# An antibody Fv against a Bacteroidota 3-keto-disaccharide hydrolase domain-containing protein

The starting design is an antibody Fv: VH: QVQLQQSGPRLVRPSQTLSLTCAISGDSVSTQKSAWNWIRQSPSRGLEWLGYTYYTYKWDNDYAVSVKSRITVNPDTSRNQFTLQLNSVTPEDTALYYCARTLTTQGAFYWGQGTLVTVSS VL: QSALTQPASVSGSPGQSITISCTGTSSDIGGTNHLSWYQQHPDKAPKVLLYQVSKRPSGVSSRFSGSKSGNTASLTISGLQAEDQADYHCSSLAKGRGRVFGGGTKLTVL

Its target is a 3-keto-disaccharide hydrolase domain-containing protein from Bacteroidota: MLRYVMLTLSGIIGFAHICAAQELQAVNRTVSGDAVIHLNEAPGAGIAWIKNKQFANGTIEFDVKGKNVLQQSFVGIAFHGVNDSTYDAIYFRPFNFQVPEAGRRSHAVQYISLPANDWPFLREQYPGKYEHEVNPSTDPNKWFHVKIVVTDTEATAYLNGDRCLTVTLLSKQKNGMIGYWVGNNSGGDWKNLTIN

Modelled complex:
């Protein structure tokens, strides 16, 4: 049973924790909910790190819901986090799941490894290697199930059971923090997170 | 409200290049919300999608197989328009040519007024 | 020829309902949500009626409805009016082939 502690990024020290479930540390977001975790929309990326949880290899599974609004629904998971600016992430762009343009649809799931390997650099230097289309029947306004299998060298993402992305991990670290991730101007909802 | 205004010559001789322009008002040709299409209509073949251009972080294209070797669709950001160039035309390219906007969230075509182009000696 | 099959013509009386079919393959219709319908009056550009099978843009009457079953999409027009007399085109995003259209259906209101 997971409980949320509301944390703000700027200038708040000494937070109270409600320990009935998973404790979260918010970065640039307000976190709410219990069975369904909610991150609000704000400028810049946001993270809710799971406190006292380190992740190396294994299987990450969760249900997530975004929305079909252009550039306002970047939702996923951050892992192997060193700090709030250095981590790997796999995230989805629901607004690209069903678009008719093949080039836009190919930008539906993304891997990044910050700070050096953000999506603009990866797309320009390695076109097609760190992003991919998902099953175009996927409704961008409904819950979808994500499974991510992480090994020493690779991460493989599945959406509703369909493999949609396999990447070679670009980070040097092989373990670190894990948490819910949103991109610029984006929020989202997660439930049923399991790790390993 | 986005509006499309077509222009270009209505008579083209065989083997030459057909060039048409579609001016956009009410939004930018570089908006990530839209794609910019050319579609033609003839009595013998009905409606045919020819291709499109659209912007993400760069300009991309896709073209119908039937015309892929002869077609180019280009944006012009300075004039807020996009163009069709169809090379090596024959009388079979005689048609009513439409430009059309696609909204990425819908996938439907929103059409310009049409330009009848005749390919004839 | 047209990738999608529509009847060449249909007719109905004012106040009646009619249905226009659009049939293709799984790669043309069954496997895509991008199925749209257009109304075209003589000498006019096509106008969107439905997108994504059954969704109406703002300003389109609820008399127009759509559905899809397997590889056949349907446009239903209820409460026929004289102004509904026009050509009707279906279109889809065909896997591997881009956008495709049906041959069109001429609706006559008698």
């Amino acid at each position: 049973m997971l409980r949320y502690v509301m944390l703000t990024l700027s200038g708040i020290i000494g937070f109270a924790h409600i320990c009935a479930a998973q404790e979260l540390q918010a970065v640039n977001r307000t976190v709410s909910g219990d069975a369904v975790i909610h991150l609000n929309e704000a400028p810049g990326a946001g993270i809710a790190w799971i406190k006292n949880k380190q992740f190396a290899n294994g299987t990450i599974e969760f249900d997530v819901k975004g929305k079909n609004v252009l550039q306002q629904s970047f939702v996923g998971i951050a892992f192997h986090g060193v700090n709030d600016s250095t981590y790997d992430a796999i995230y989805f762009r629901p607004f690209n799941f069903q678009v008719p343009e093949a080039g836009r649809r190919s930008h539906a799931v993304q891997y990044i490894s910050l700070p050096a390997n953000d999506w603009p650099f990866l797309r320009e230097q390695y076109p097609g290697k760190y992003e991919h289309e998902v099953n175009p029947s996927t409704d961008p306004n409904k819950w979808f199930h994500v499974k991510i299998v992480v090994t020493d060298t690779e991460a493989t993402a599945y959406l509703n059971g369909d493999r949609c992305l396999t990447v070679t991990l670009l980070s040097k670290q092989k373990n670190g923090m894990i948490g819910y991730w949103v991109g610029n101007n984006s929020g989202g909802d997660w439930k049923n997170l399991t790790i390993n | 409200q986005v509006q499309l205004q077509q222009s270009g010559p209505r008579l083209v001789r065989p083997s030459q290049t057909l060039s048409l322009t579609c001016a956009i008002s009410g939004d930018s040709v570089s908006t990530q919300k839209s794609a910019w299409n050319w579609i033609r209509q003839s009595p013998s073949r009905g409606l045919e999608w020819l291709g499109y251009t659209y912007y993400t972080y760069k300009w991309d294209n896709d073209y119908a197989v039937s015309v892929k070797s002869r077609i180019t669709v280009n944006p012009d950001t300075s004039r807020n328009q996009f163009t069709l160039q169809l090379n090596s035309v024959t009388p079979e390219d005689t048609a009513l040519y439409y430009c059309a906007r696609t909204l990425t969230t819908q996938g439907a075509f929103y059409w310009g007024q049409g330009t009848l182009v005749t390919v004839s000696s | 020829q047209s990738a999608l099959t529509q009847p060449a013509s249909v007719s109905g009386s004012p106040g009646q309902s009619i249905t226009i079919s659009c049939t293709g393959t799984s790669s043309d219709i069954g496997g895509t949500n991008h199925l749209s319908w257009y109304q075209q009056h003589p000498d006019k550009a096509p106008k969107v009626l439905l997108y994504q099978v059954s969704k109406r843009p703002s300003g389109v009457s609820s008399r127009f409805s759509g559905s899809k079953s397997g590889n056949t999409a349907s446009l239903t027009i209820s409460g026929l009016q004289a102004e509904d007399q026009a050509d009707y085109h279906c279109s889809s995003l065909a896997k591997g082939r881009g956008r495709v259209f049906g041959g069109g259906t001429k609706l006559t209101v008698l």

All structures and binding outcomes here are computed, not measured. Numbering is sequential along each chain, and binder residues are marked VH or VL.

The Fv sits on a target loop and helix spanning Gln98 to Arg104. VH gathers around target Glu101 and Arg104, reaching out to Gln71 and Arg123, while VL covers target Pro100. Each variant is compared with the reference, the best design so far.

## CDR-H2 and target Arg123

Problem: VH Tyr57 rests against target Arg123. How would you characterise the impact of Y57D on the bound state?

Solution: The bound state is predicted to be stabilised, and this variant becomes the reference. The aspartate contacts target Trp119 and forms a salt bridge with Arg123, a charge pairing that probably explains the gain. VH Thr104 also trades packing against target Arg104 for a hydrogen bond to Glu101.

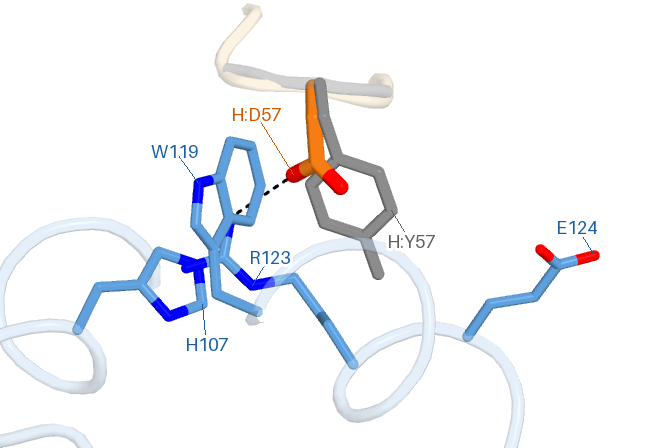
VH Y57D, with the old side chain gray, the new one orange, and target His107, Trp119, Arg123 and Glu124 blue. These views use one predicted model apiece and draw its polar contacts as dashes; the discussion ignores those that don't recur across predictions.

Problem: VH Asp57 now pairs with target Arg123. Tell me whether D57M affects binding.

Solution: It seems to: predicted binding weakens sharply. No reliable pose emerges, but uncharged methionine cannot keep the salt bridge, a likely cause.

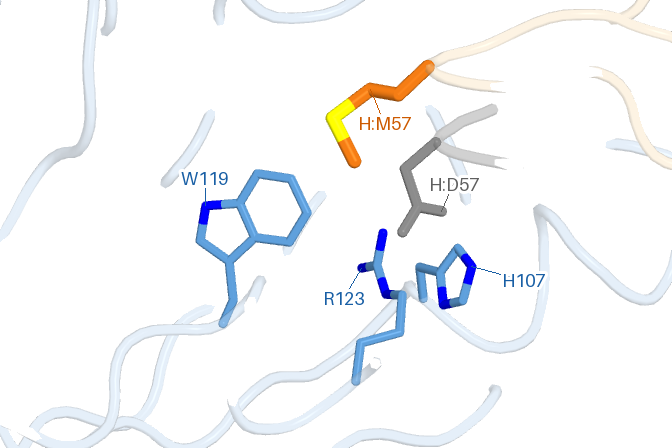
VH D57M beside target His107, Trp119 and Arg123.

## Around the target's Gln98–Glu101 loop

Problem: VL Arg99, in CDR-L3, only grazes target Pro100. Choose one label for R99I: beneficial, detrimental, or neutral.

Solution: Strongly detrimental in the prediction, which cannot place the binder with confidence. So faint a contact does not explain the loss.

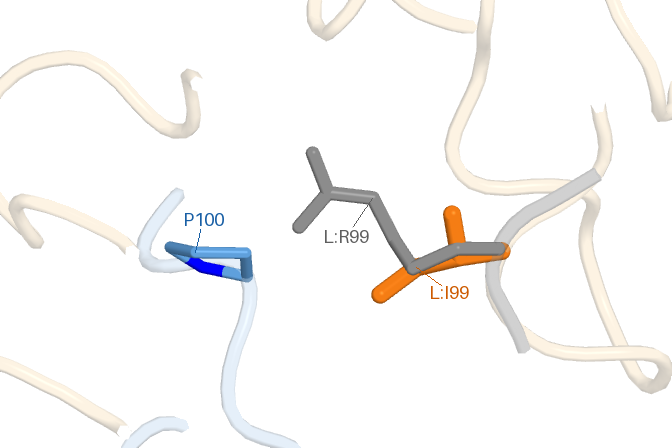
VL R99I laid onto the reference's pose, near target Pro100.

Problem: VH Tyr52, in CDR-H2, lies against target Glu101. Claim: the Y52F variant is a better binder than the reference. Agree or disagree?

Solution: Disagree; it is predicted to bind worse. The ring still meets Glu101, and packing appears between VH Thr105 and target Asn68, and between VL His34 and target Gln98. The missing hydroxyl may matter, though the contacts do not show why.

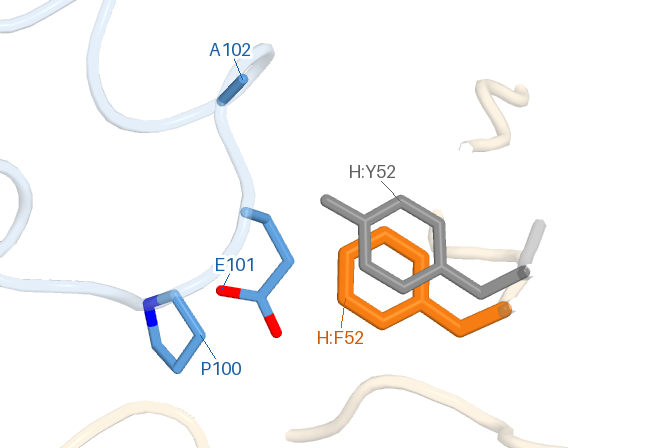
VH Y52F with target Pro100, Glu101 and Ala102.

Problem: VL Asn33, in CDR-L1, hydrogen-bonds to target Gln98. How would N33Q change the interaction?

Solution: The prediction is about the same, so the reference stays. The longer amide merely brushes Gln98, and VH Asp57 loses packing against target Arg123. The original hydrogen bond apparently contributes little.

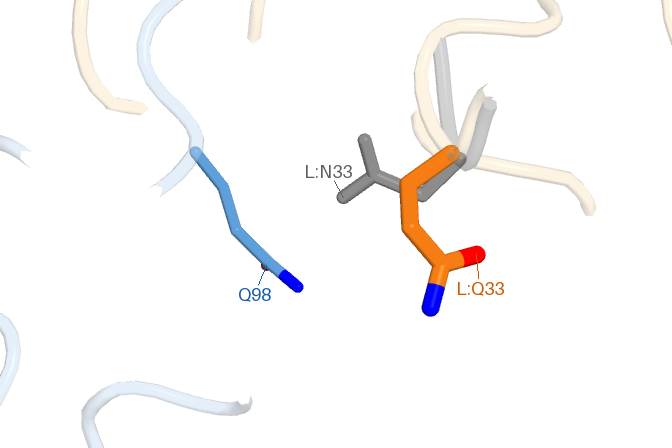
VL N33Q beside target Gln98.

## Around target Gly103 and Arg104

Problem: VH Ser34, in CDR-H1, hydrogen-bonds through its backbone to target Arg104. What does S34G do to the bound state?

Solution: The modelled bound state is greatly destabilised, with no dependable pose. Glycine could make the same bond, but its flexibility may loosen the loop.

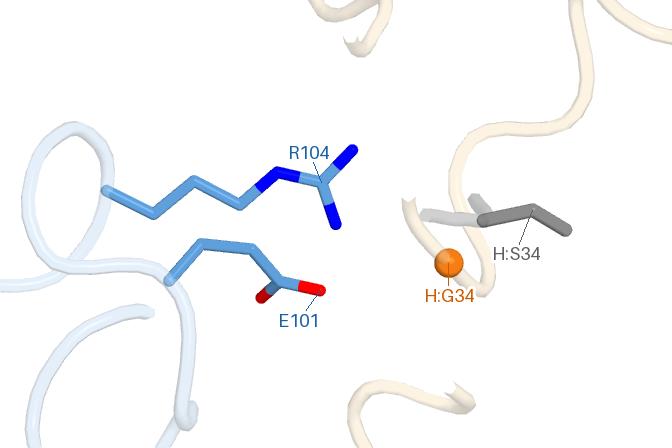
VH S34G with target Glu101 and Arg104.

Problem: VH Thr104, in CDR-H3, hydrogen-bonds to target Glu101. Tell me whether T104M affects binding.

Solution: It seems to: computed binding is far weaker, and the pose is uncertain. Methionine lacks the hydroxyl and may be too long for this polar spot.

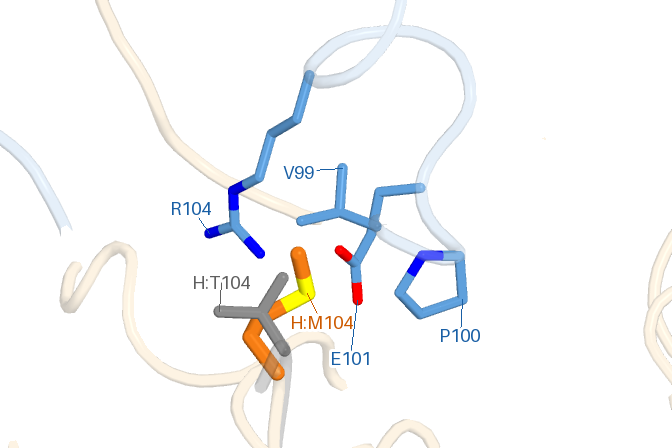
VH T104M overlaid on the reference's pose, with target Val99, Pro100, Glu101 and Arg104.

Problem: Return to VH Ser34 and its backbone bond to target Arg104. Is S34K beneficial, detrimental, or neutral?

Solution: Detrimental, by a large predicted margin. No trustworthy pose results, but a long, positive side chain could crowd and repel the arginine.

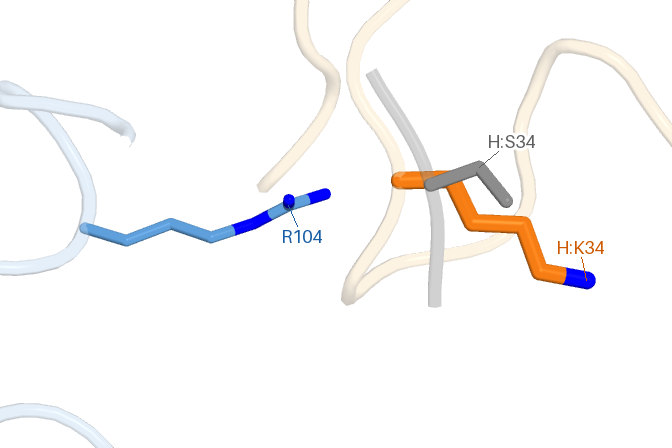
VH S34K laid onto the reference's pose, beside target Arg104.

Problem: VH Asp60, in CDR-H2, scarcely reaches target Gly103. Claim: D60N binds better than the reference. Agree or disagree?

Solution: Disagree; it is predicted to bind far worse, without a settled pose. Asparagine keeps the size but removes the negative charge, so electrostatics may matter more here than direct contact.

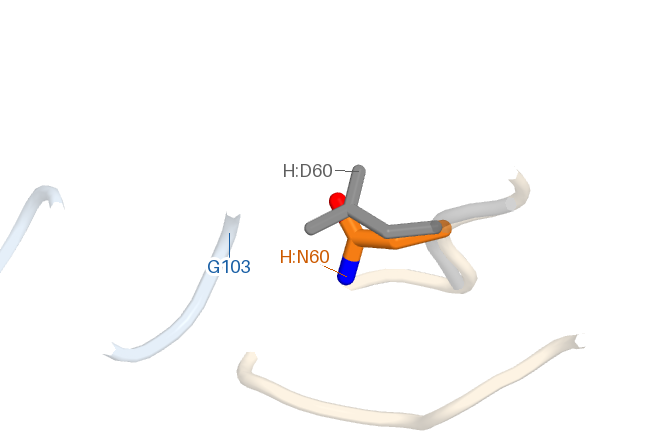
VH D60N overlaid on the reference's pose, near target Gly103.

## CDR-H1 and CDR-L1

Problem: VH Gln32 hydrogen-bonds to target Gln71 and, through its backbone, to target Arg104. How would Q32I change the interaction?

Solution: It is expected to strengthen it, and this variant becomes the reference. Isoleucine keeps the backbone bond and leans on Gln71, while VH Thr105 gains contact with target Leu70. Nonpolar packing along this loop seems worth more than the lost hydrogen bond.

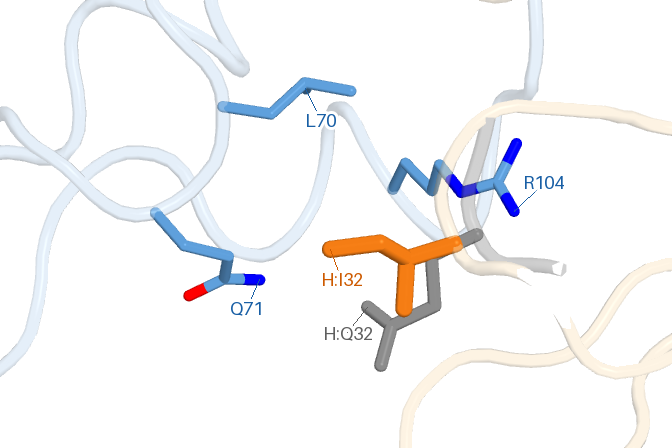
VH Q32I with target Leu70, Gln71 and Arg104.

Problem: VH Ser34 still makes its backbone bond to target Arg104. How would you characterise the impact of S34A?

Solution: The bound state is predicted to be destabilised. The backbone bond survives, but VH Thr104 loses hydrogen bonds to target Glu101 and Arg104, and VH Tyr54 loses packing against target Gly103. Together with glycine and lysine, this suggests that serine's small, hydroxyl-bearing side chain organises its neighbours.

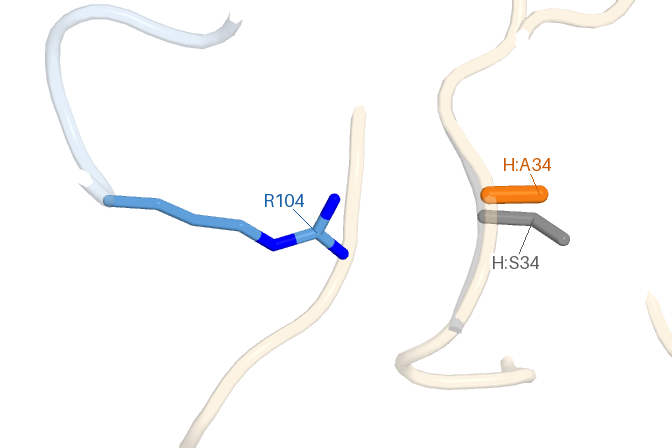
VH S34A beside target Arg104.

Problem: VL His34 hydrogen-bonds to the backbone of target Gln98 and sits against Pro100. Tell me whether H34W affects binding.

Solution: It seems to: modelled binding falls steeply, leaving no convincing pose. The larger ring probably cannot fit while preserving that hydrogen bond.

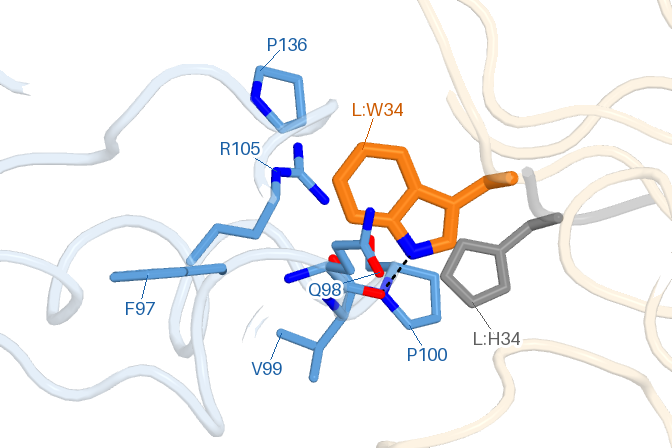
VL H34W with target Phe97 through Pro100, Arg105 and Pro136.

## CDR-H3 and CDR-H2

Problem: VH Thr104 now touches target Leu70 and hydrogen-bonds to target Glu101 and Arg104. Choose one label for T104I: beneficial, detrimental, or neutral.

Solution: Detrimental, as computed. Isoleucine contacts target Leu70, Val99 and Arg104 but makes neither hydrogen bond. Among other shifts, VH Tyr54 moves its bond from the target backbone at Gly103 to Arg104, and VH Tyr55 loses its bond to Arg104. As with methionine, the missing hydroxyl is the likely cost.

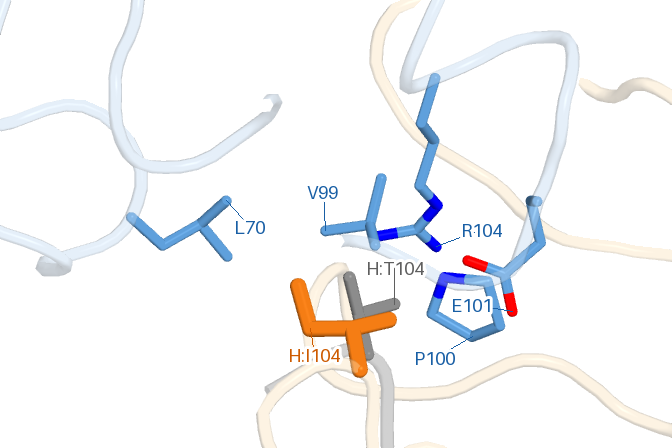
VH T104I among target Leu70, Val99, Pro100, Glu101 and Arg104.

Problem: VH Tyr55 hydrogen-bonds through its backbone to target Arg104. Claim: Y55F binds better than the reference. Agree or disagree?

Solution: Disagree; predicted binding is about equal, and the reference stays. Phenylalanine keeps the backbone bond, so this hydroxyl appears dispensable.

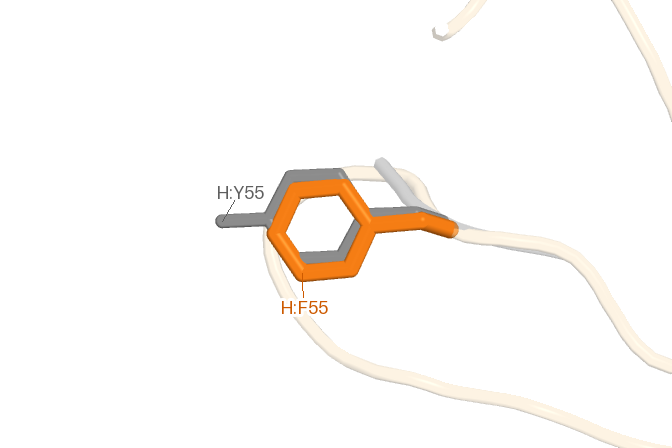
VH Y55F, with no target residue close enough to draw.

Problem: VH Asp60 makes only glancing contact with target Gly103. How would D60E change the interaction?

Solution: It is predicted to strengthen it, and this variant becomes the reference. Glutamate has no steady target contact, though VH Ile32 gains packing against target Leu70. The contrast with asparagine suggests that negative charge matters, but the contacts do not clearly explain why extra length helps.

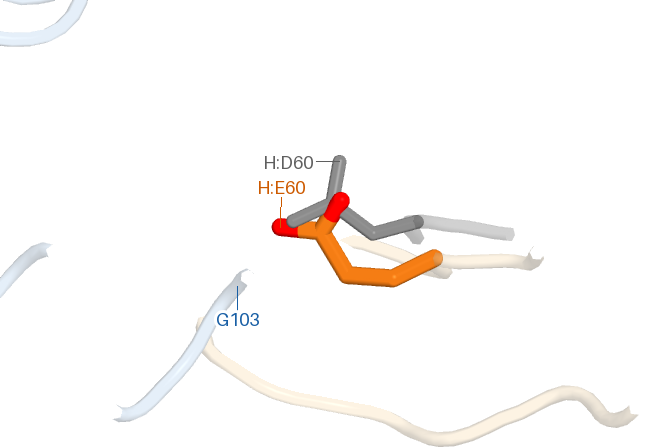
VH D60E near target Gly103.

## The whole interface

The best design overall carries VH Q32I+Y57D+D60E: VH: QVQLQQSGPRLVRPSQTLSLTCAISGDSVSTIKSAWNWIRQSPSRGLEWLGYTYYTDKWENDYAVSVKSRITVNPDTSRNQFTLQLNSVTPEDTALYYCARTLTTQGAFYWGQGTLVTVSS VL: QSALTQPASVSGSPGQSITISCTGTSSDIGGTNHLSWYQQHPDKAPKVLLYQVSKRPSGVSSRFSGSKSGNTASLTISGLQAEDQADYHCSSLAKGRGRVFGGGTKLTVL

It is predicted to bind far better than the starting design, with moderate confidence in the modelled interface.

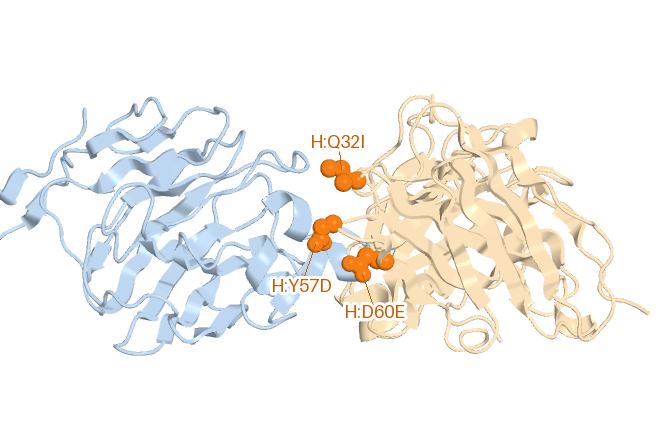
The final complex, with the target pale blue, the binder pale orange and side chains that differ from the start as orange spheres.

The predictions favor a binder that surrounds target Glu101 and Arg104. VH positions 32, 34 and 55 offer backbone hydrogen bonds to the arginine, VH Thr104 bonds to both residues, and VH Ala35, Tyr52 and Tyr54 supply packing. On the flanks, they favor nonpolar VH Ile32 against target Leu70 and Gln71, acidic VH Asp57 opposite target Arg123, and VL His34 and Leu93 over target Pro100. They also prefer glutamate at VH 60 and arginine at VL 99, despite little direct contact.

VH Y55F and VL N33Q appear tolerated. The predictions argue against removing the hydroxyls of VH Ser34, Tyr52 and Thr104, neutralising VH 57, VH 60 or VL 99, and putting bulkier side chains at position 34 of either chain.